# Side-chain recognition between a minibinder and an MmcQ/YjbR family protein

The target is an MmcQ/YjbR family DNA-binding protein from Sphingosinicellaceae, and the sequence used here may represent a single domain of it.

Target sequence: MTFDDLTPAALALPGVTLGTSYGTPALKVAGKLICRLREDGDLALKVEDGLREALLETQADVFHTTPHYDGYPMLLVRLDVADAEQVAGLVERAWGTLASAKLRKQRQA

The site spans a short helical segment, several strands and their neighboring loops. It is approached by a helical minibinder of 83 residues.

Starting binder sequence: SEAERRVVALESEAARDRRQGKPVDVDRATAELRSIVAAAPREERPLVISFARDPAYILVALGPGFRSPAERFDAFADEIARQ

Folding the sequences together gives this model.
């Protein structure tokens, strides 16, 4: 999959914007980073601690990390081998943790 | 790869210092990254640039006291990307 595969569904989420953050494409909500395409082709993606650990443990060929992310709710996704539907679901989950209550209510409508 | 091992070692030290409440040593980190990129094969430059950039968005998320170090790492990543 590619970063562009995420854009249509992500932009449908209330308050999500597409931009170039730190020199590469990024998706944000309320000024907070959901995910960022890295220069090496990996996706840096916000994932809460419990799910983050589960993905790193059970799907290490797709999800990985570096010491910079220790104690931080993010991981790296190898987009060249990732499943587009799974990653899109993770993006929506990350949006749900970052979006305001007002934005989340717009989604429920 | 040799570049990847050196970057991971640098990141491990930085993560440990952060957990101990030590200030971010931007000068030392960027000096080491410059040495790593100079020794790295051309095809590995995107990897080194990505690692140089990671602090820029991670540190910003930690709070306003980390904004200056974050901006310095972002500027450094831009510098090595232009080489």

The target's helical segment presents Pro67, His68 and Tyr69, flanked by Thr66, Asp70 and Tyr72. Its strands supply Lys28, Leu33, Arg36 and Arg38, while loops add Tyr22 and Glu39. The starting binder meets this surface mainly with its first and third helices.

Every structure and every statement about binding here comes from computational prediction, not measurement. Each mutant is compared with the parent, meaning the best design up to that point.

## 1. Mutant E11R

E11R is predicted to destabilize the complex. In the parent, Glu11 of the binder's first helix lies against target Pro67 and His68 and hydrogen-bonds to Thr66 and His68, including the histidine's backbone. Arginine reverses the charge and offers hydrogen-bond donors in place of acceptors, which probably suits these partners poorly. The mutant cannot be placed reliably on the target, so its contacts are unknown. The parent is retained.

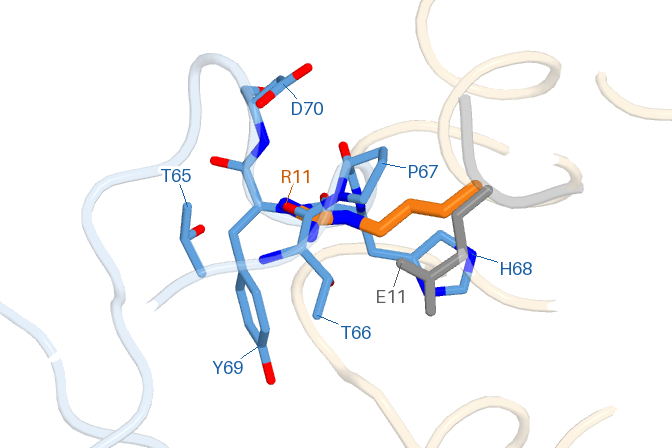
E11R, overlaid on the parent's pose beside target residues Thr65 to Asp70, with the old side chain in gray, the new one in orange and target residues in blue. Each close-up shows one of several predicted models, with close polar atoms joined by dashes; a bond that most other predictions lack is treated as absent in the text.

## 2. Mutant P46F

The replacement P46F is predicted to be harmful. Binder Pro46, in the third helix, rests against target Asp40. A bulky, nonpolar phenyl ring may fit badly beside this acidic loop, and removing proline also frees the local backbone. With no dependable model of the mutant complex, neither explanation can be checked. Proline stays.

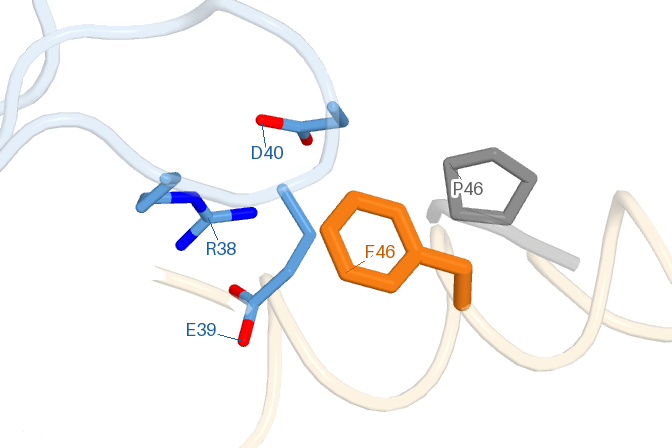
P46F, overlaid on the parent's pose near target Arg38, Glu39 and Asp40.

## 3. Mutant E71D

With E71D, the binder is predicted to bind worse. Its Glu71 sits in the fourth helix and has no persistent contact with the target, and the mutant's binding position is uncertain, so contacts do not explain the result. Aspartate is less favorable in helices than glutamate, which might disturb the binder itself. The replacement is dropped.

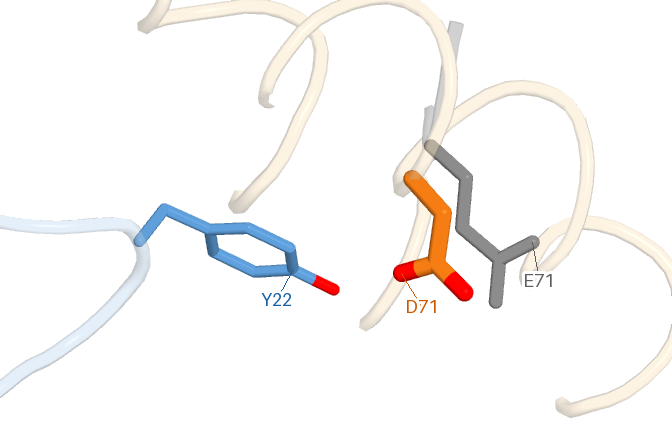
E71D, shown with target Tyr22.

## 4. Mutant V8L/P55E/V60E

V8L/P55E/V60E is predicted to stabilize the complex greatly. In the binder's first helix, Leu8 touches target Pro67, as valine did. In the third helix, Glu55 keeps proline's contact with target His68 and adds a hydrogen bond to it. Binder Val60 only grazed target Tyr22, whereas Glu60 forms a salt bridge with target Lys28.

Other contacts shift as well. Binder Glu11, Ala15 and Arg18 settle against target Thr66, His68 and Tyr72, respectively, although Glu11 gives up its hydrogen bond to the His68 side chain. Binder Pro46 leaves target Asp40, and binder Ser50 loses its packing against target Arg38. The new polar pairings plausibly contribute, but the gain cannot be assigned to any one replacement. This mutant becomes the parent.

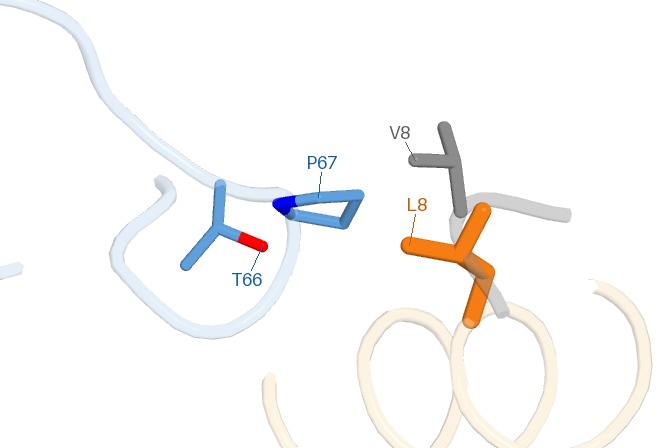
V8L, shown with target Thr66 and Pro67.

## 5. Mutant Y57M

Y57M is predicted to destabilize the complex. Binder Tyr57, in the third helix, lies against target Leu33 and Arg36. Methionine keeps these neighbors and also reaches target Tyr69 and Met74. Meanwhile the binder's first helix loses contacts: Glu11 no longer packs against target Thr66 or bonds to the His68 backbone, and Arg18 leaves target Tyr72.

A rigid ring may seat the binder better than a flexible chain does. Extra contacts at one position need not improve the interface as a whole, and tyrosine is kept.

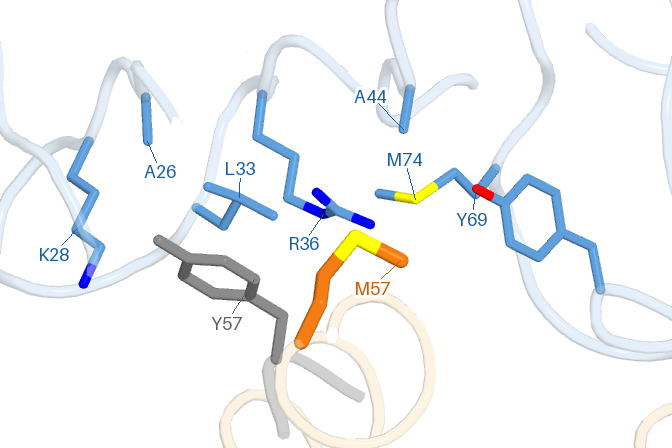
Y57M, shown among target Ala26, Lys28, Leu33, Arg36, Ala44, Tyr69 and Met74.

## 6. Mutant E11F

The E11F mutant is predicted to bind much worse. Binder Glu11 fits against target Thr66, Pro67 and His68, with hydrogen bonds to Thr66 and the His68 backbone. Phenylalanine can form neither bond and touches only His68. Binder Leu8 also parts from target Pro67, while binder Arg18 loses target Tyr72 and the Asp70 backbone.

Together with E11R, this suggests that the glutamate's hydrogen-bond acceptors help position the whole first helix. The parent stands.

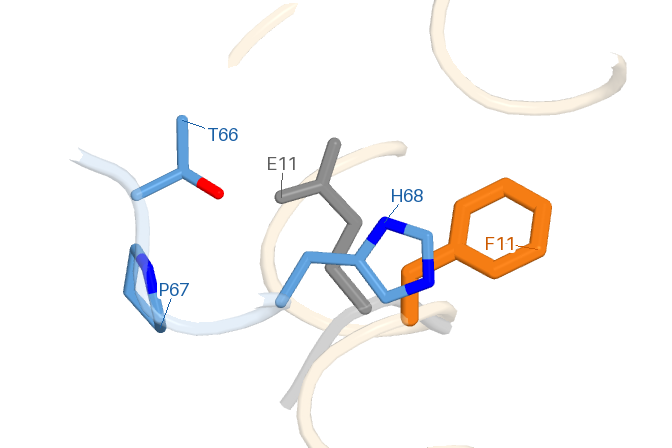
E11F, shown with target Thr66, Pro67 and His68.

## 7. Mutant E11F/Y57F/D74A

The combination E11F/Y57F/D74A is predicted to be very harmful. It removes the hydrogen-bonding group of binder Glu11, takes the hydroxyl from binder Tyr57 beside target Leu33 and Arg36, and shortens binder Asp74, which touches target Tyr22 from the fourth helix. No trustworthy binding arrangement emerges. Since E11F alone carries a large predicted penalty, the result says little about the other replacements. None is carried forward.

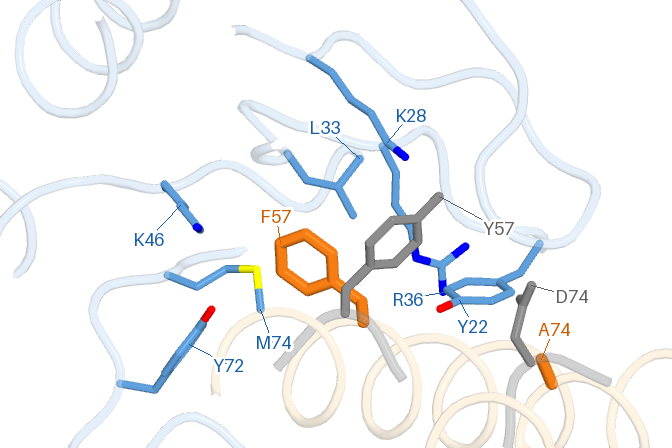
Y57F and D74A, shown with target Tyr22, Lys28, Leu33, Arg36, Lys46, Tyr72 and Met74.

## 8. Mutant A15S

A15S is predicted to be harmless, with no clear benefit. Binder Ala15 touches target His68 from the first helix. Serine preserves that contact and adds a hydrogen bond to the backbone of target Pro67. The bond may only repay the cost of taking the hydroxyl out of water, or serine's weaker helix preference. Either small side chain appears to fit, and the parent keeps alanine.

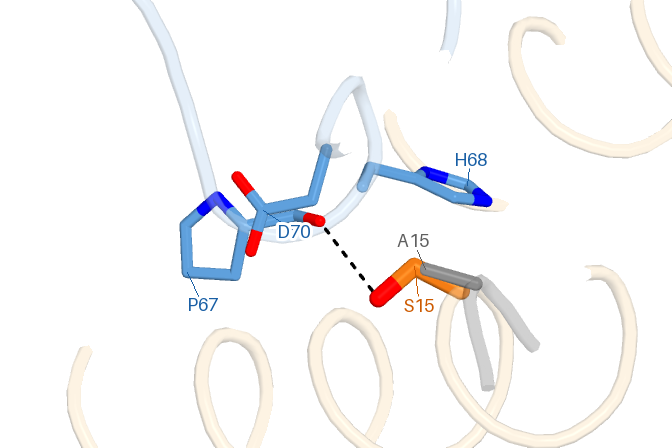
A15S, shown with target Pro67, His68 and Asp70.

## 9. Mutant D54E

D54E is predicted to destabilize the complex severely. From the binder's third helix, Asp54 forms salt bridges with target Arg36 and Arg38, and both touches and hydrogen-bonds to target Tyr69. Glutamate retains Arg38 and Tyr69 but loses Arg36. Binder Arg53 now lies against that arginine, while the backbone of binder Ser50 stops bonding to it. Binder Glu55 also loses its packing against target His68.

The charge is unchanged, so length is the likely problem: an extra methylene seems to carry the carboxylate past the point where it can serve both arginines. Aspartate is retained.

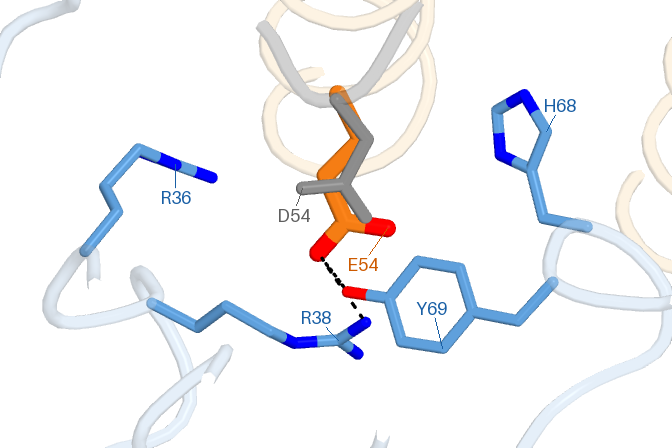
D54E, shown with target Arg36, Arg38, His68 and Tyr69.

## 10. Mutant L8V/E11Y/I49R

For L8V/E11Y/I49R, binding is predicted to be much worse. The replacements shorten binder Leu8 beside target Pro67, put a ring in place of binder Glu11, and exchange binder Ile49, which touches target Glu39 from the third helix, for arginine. Arginine could in principle pair with Glu39, but the complex is too uncertain to show this. Loss of Glu11 is a plausible cause given the earlier mutants, though the effects cannot be separated. The parent is unchanged.

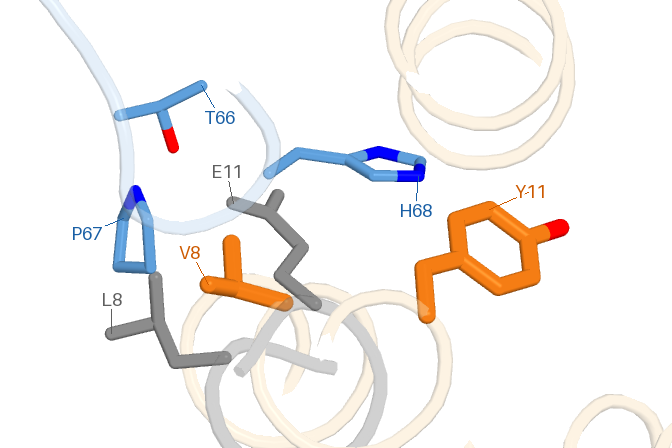
E11Y and L8V, overlaid on the parent's pose beside target Thr66, Pro67 and His68.

## 11. Mutant E55K

The charge reversal E55K is predicted to be strongly harmful. Binder Lys55 still touches target His68 but lacks the hydrogen bond that glutamate makes. Binder Ala15 also loses contact with that histidine, and the backbone of binder Ser50 releases target Arg36. The imidazole probably favors an acceptor at this position, and a positive charge may be unwelcome near the site's arginines. Glutamate stays.

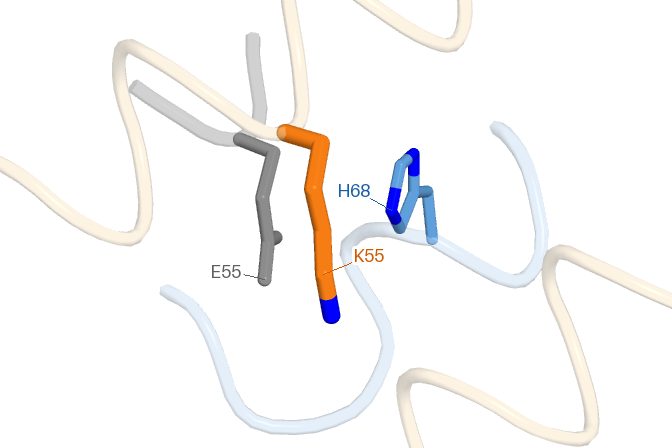
E55K, shown with target His68.

## 12. Mutant R18E

R18E is predicted to destabilize the complex substantially. Binder Arg18, in the first helix, hydrogen-bonds to the backbone of target His68 and Asp70 and rests against Tyr72. Glutamate cannot donate hydrogen bonds to backbone carbonyls and would bring negative charge toward Asp70. These explanations are inferred from the parent, because the mutant finds no convincing position on the target. It is set aside.

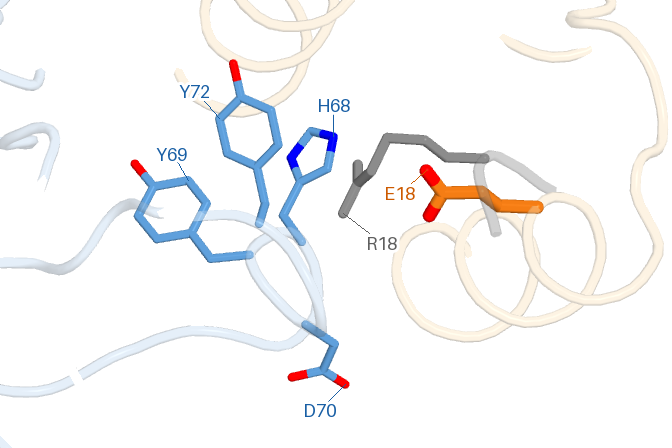
R18E, overlaid on the parent's pose near target His68, Tyr69, Asp70 and Tyr72.

## 13. Mutant D74G

The replacement D74G is predicted to be helpful. Binder Asp74 lies against target Tyr22, whereas glycine hardly reaches it, and binder Ser50 gains contact with target Glu39. Removing a carboxylate from beside the aromatic ring may spare a desolvation cost or let the third helix settle, though the contacts do not establish why. The alanine tried here earlier came with E11F and offers no clean comparison. This mutant becomes the parent.

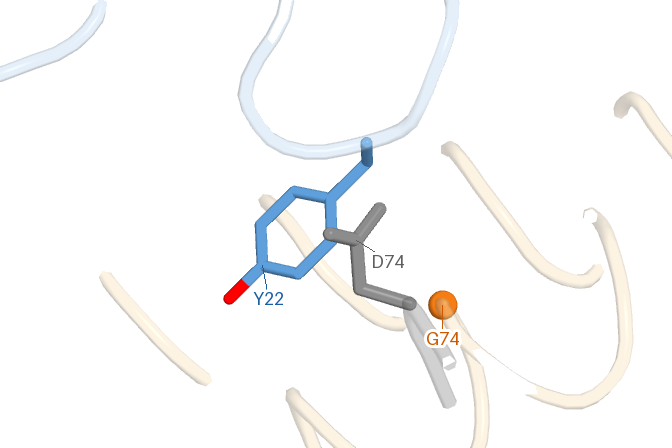
D74G, shown with target Tyr22.

## 14. Mutant E55K

Introduced into the parent that carries Gly74, E55K is again predicted to bind much worse. Binder Glu55 still touches and hydrogen-bonds to target His68 in this parent, and the lysine mutant now yields no credible docked structure. Agreement across both backgrounds supports a preference for glutamate over lysine here, and glutamate is kept.

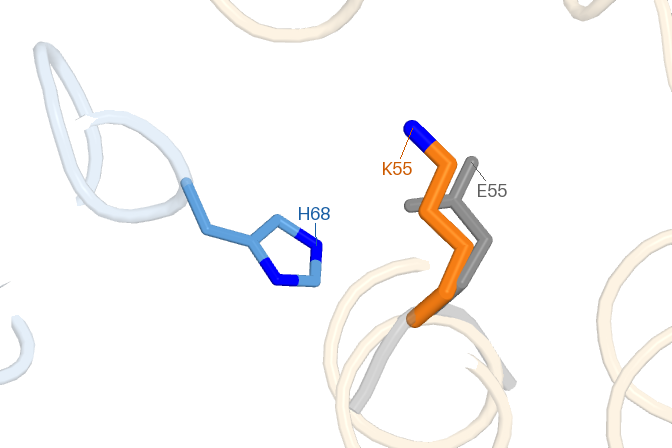
E55K in the Gly74 background, shown with target His68.

## 15. Mutant E11N/R53K/E55V

E11N/R53K/E55V is predicted to be very harmful. Binder Arg53, in the third helix, runs along target Tyr22, Gly23 and Thr24, hydrogen-bonds to the Tyr22 backbone and forms a salt bridge with Glu39. Lysine keeps the charge but lacks the broad guanidinium group. The other replacements remove both binder glutamates that bond to target His68, leaving a shorter amide and a nonpolar branch. The mutant's placement is unresolved, and no single replacement can be blamed. All are discarded.

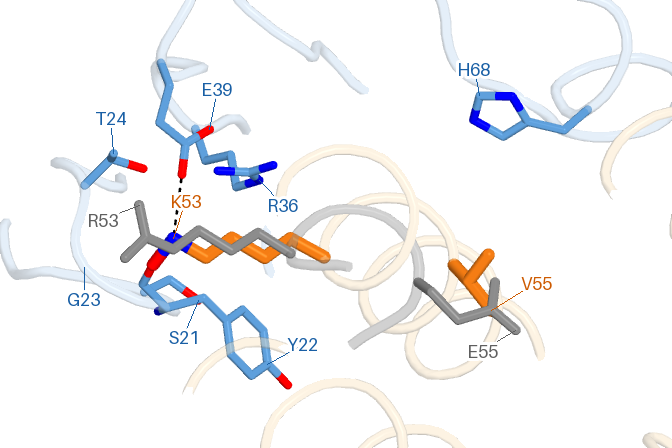
R53K and E55V, shown with target Ser21, Tyr22, Gly23, Thr24, Arg36, Glu39 and His68.

## 16. Mutant A14N

A14N is predicted to destabilize the complex markedly. Binder residue 14, in the first helix, only brushes target His68 as either alanine or asparagine. The one contact lost is between binder Arg18 and target Tyr72, which hardly explains so large an effect. Asparagine's low helix propensity may unsettle the stretch between binder Glu11 and Arg18. Alanine is retained.

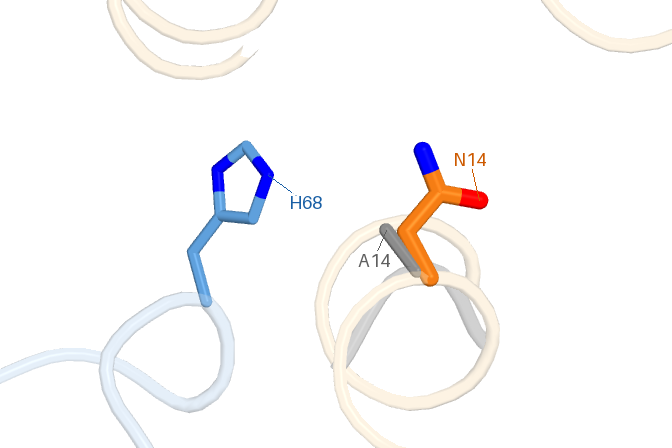
A14N, shown with target His68.

## The final design and what the target favors

The best design carries V8L/P55E/V60E/D74G. It is predicted to bind much better than the starting binder, and its interface is modelled with confidence.

Final binder sequence: SEAERRVLALESEAARDRRQGKPVDVDRATAELRSIVAAAPREERPLVISFARDEAYILEALGPGFRSPAERFGAFADEIARQ

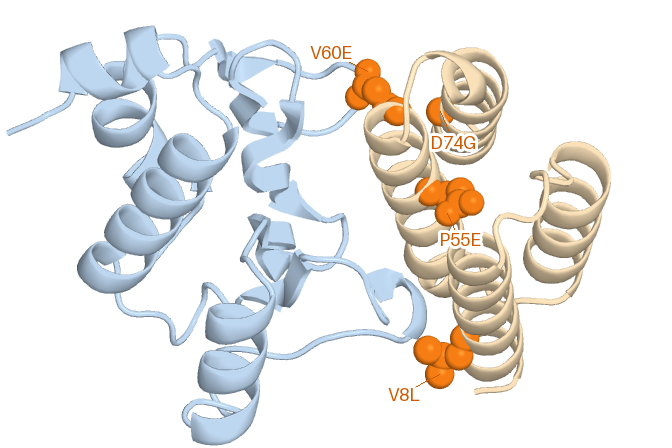
The whole final complex, with the target in pale blue, the binder in pale orange and side chains that differ from the start as orange spheres.

The predictions favor a binder that surrounds target His68 and its neighboring backbone with well-placed polar groups. This means glutamate at binder positions 11 and 55 to accept hydrogen bonds, and arginine at 18 to donate them and lie against target Tyr72. Between target Arg36 and Arg38, they favor the short reach of binder Asp54. Tyrosine is preferred to methionine at binder position 57, against target Leu33 and Arg36.

Binder Arg53 pairs with target Glu39, Glu60 with target Lys28, and Leu8 covers target Pro67, although these residues are tested only in combination. Binder Ile58, never varied, supplies nonpolar contact with target His68, Tyr69 and Tyr72. Small residues suit the margins: alanine at binder position 14, alanine or serine at 15, and glycine in place of aspartate at 74.

The predictions argue against reversing the charge at binder positions 11, 18 or 55, placing an aromatic ring at 11 or 46, and lengthening Asp54. They also disfavor asparagine at 14 and aspartate at 71, so even helical positions with little or no target contact call for care.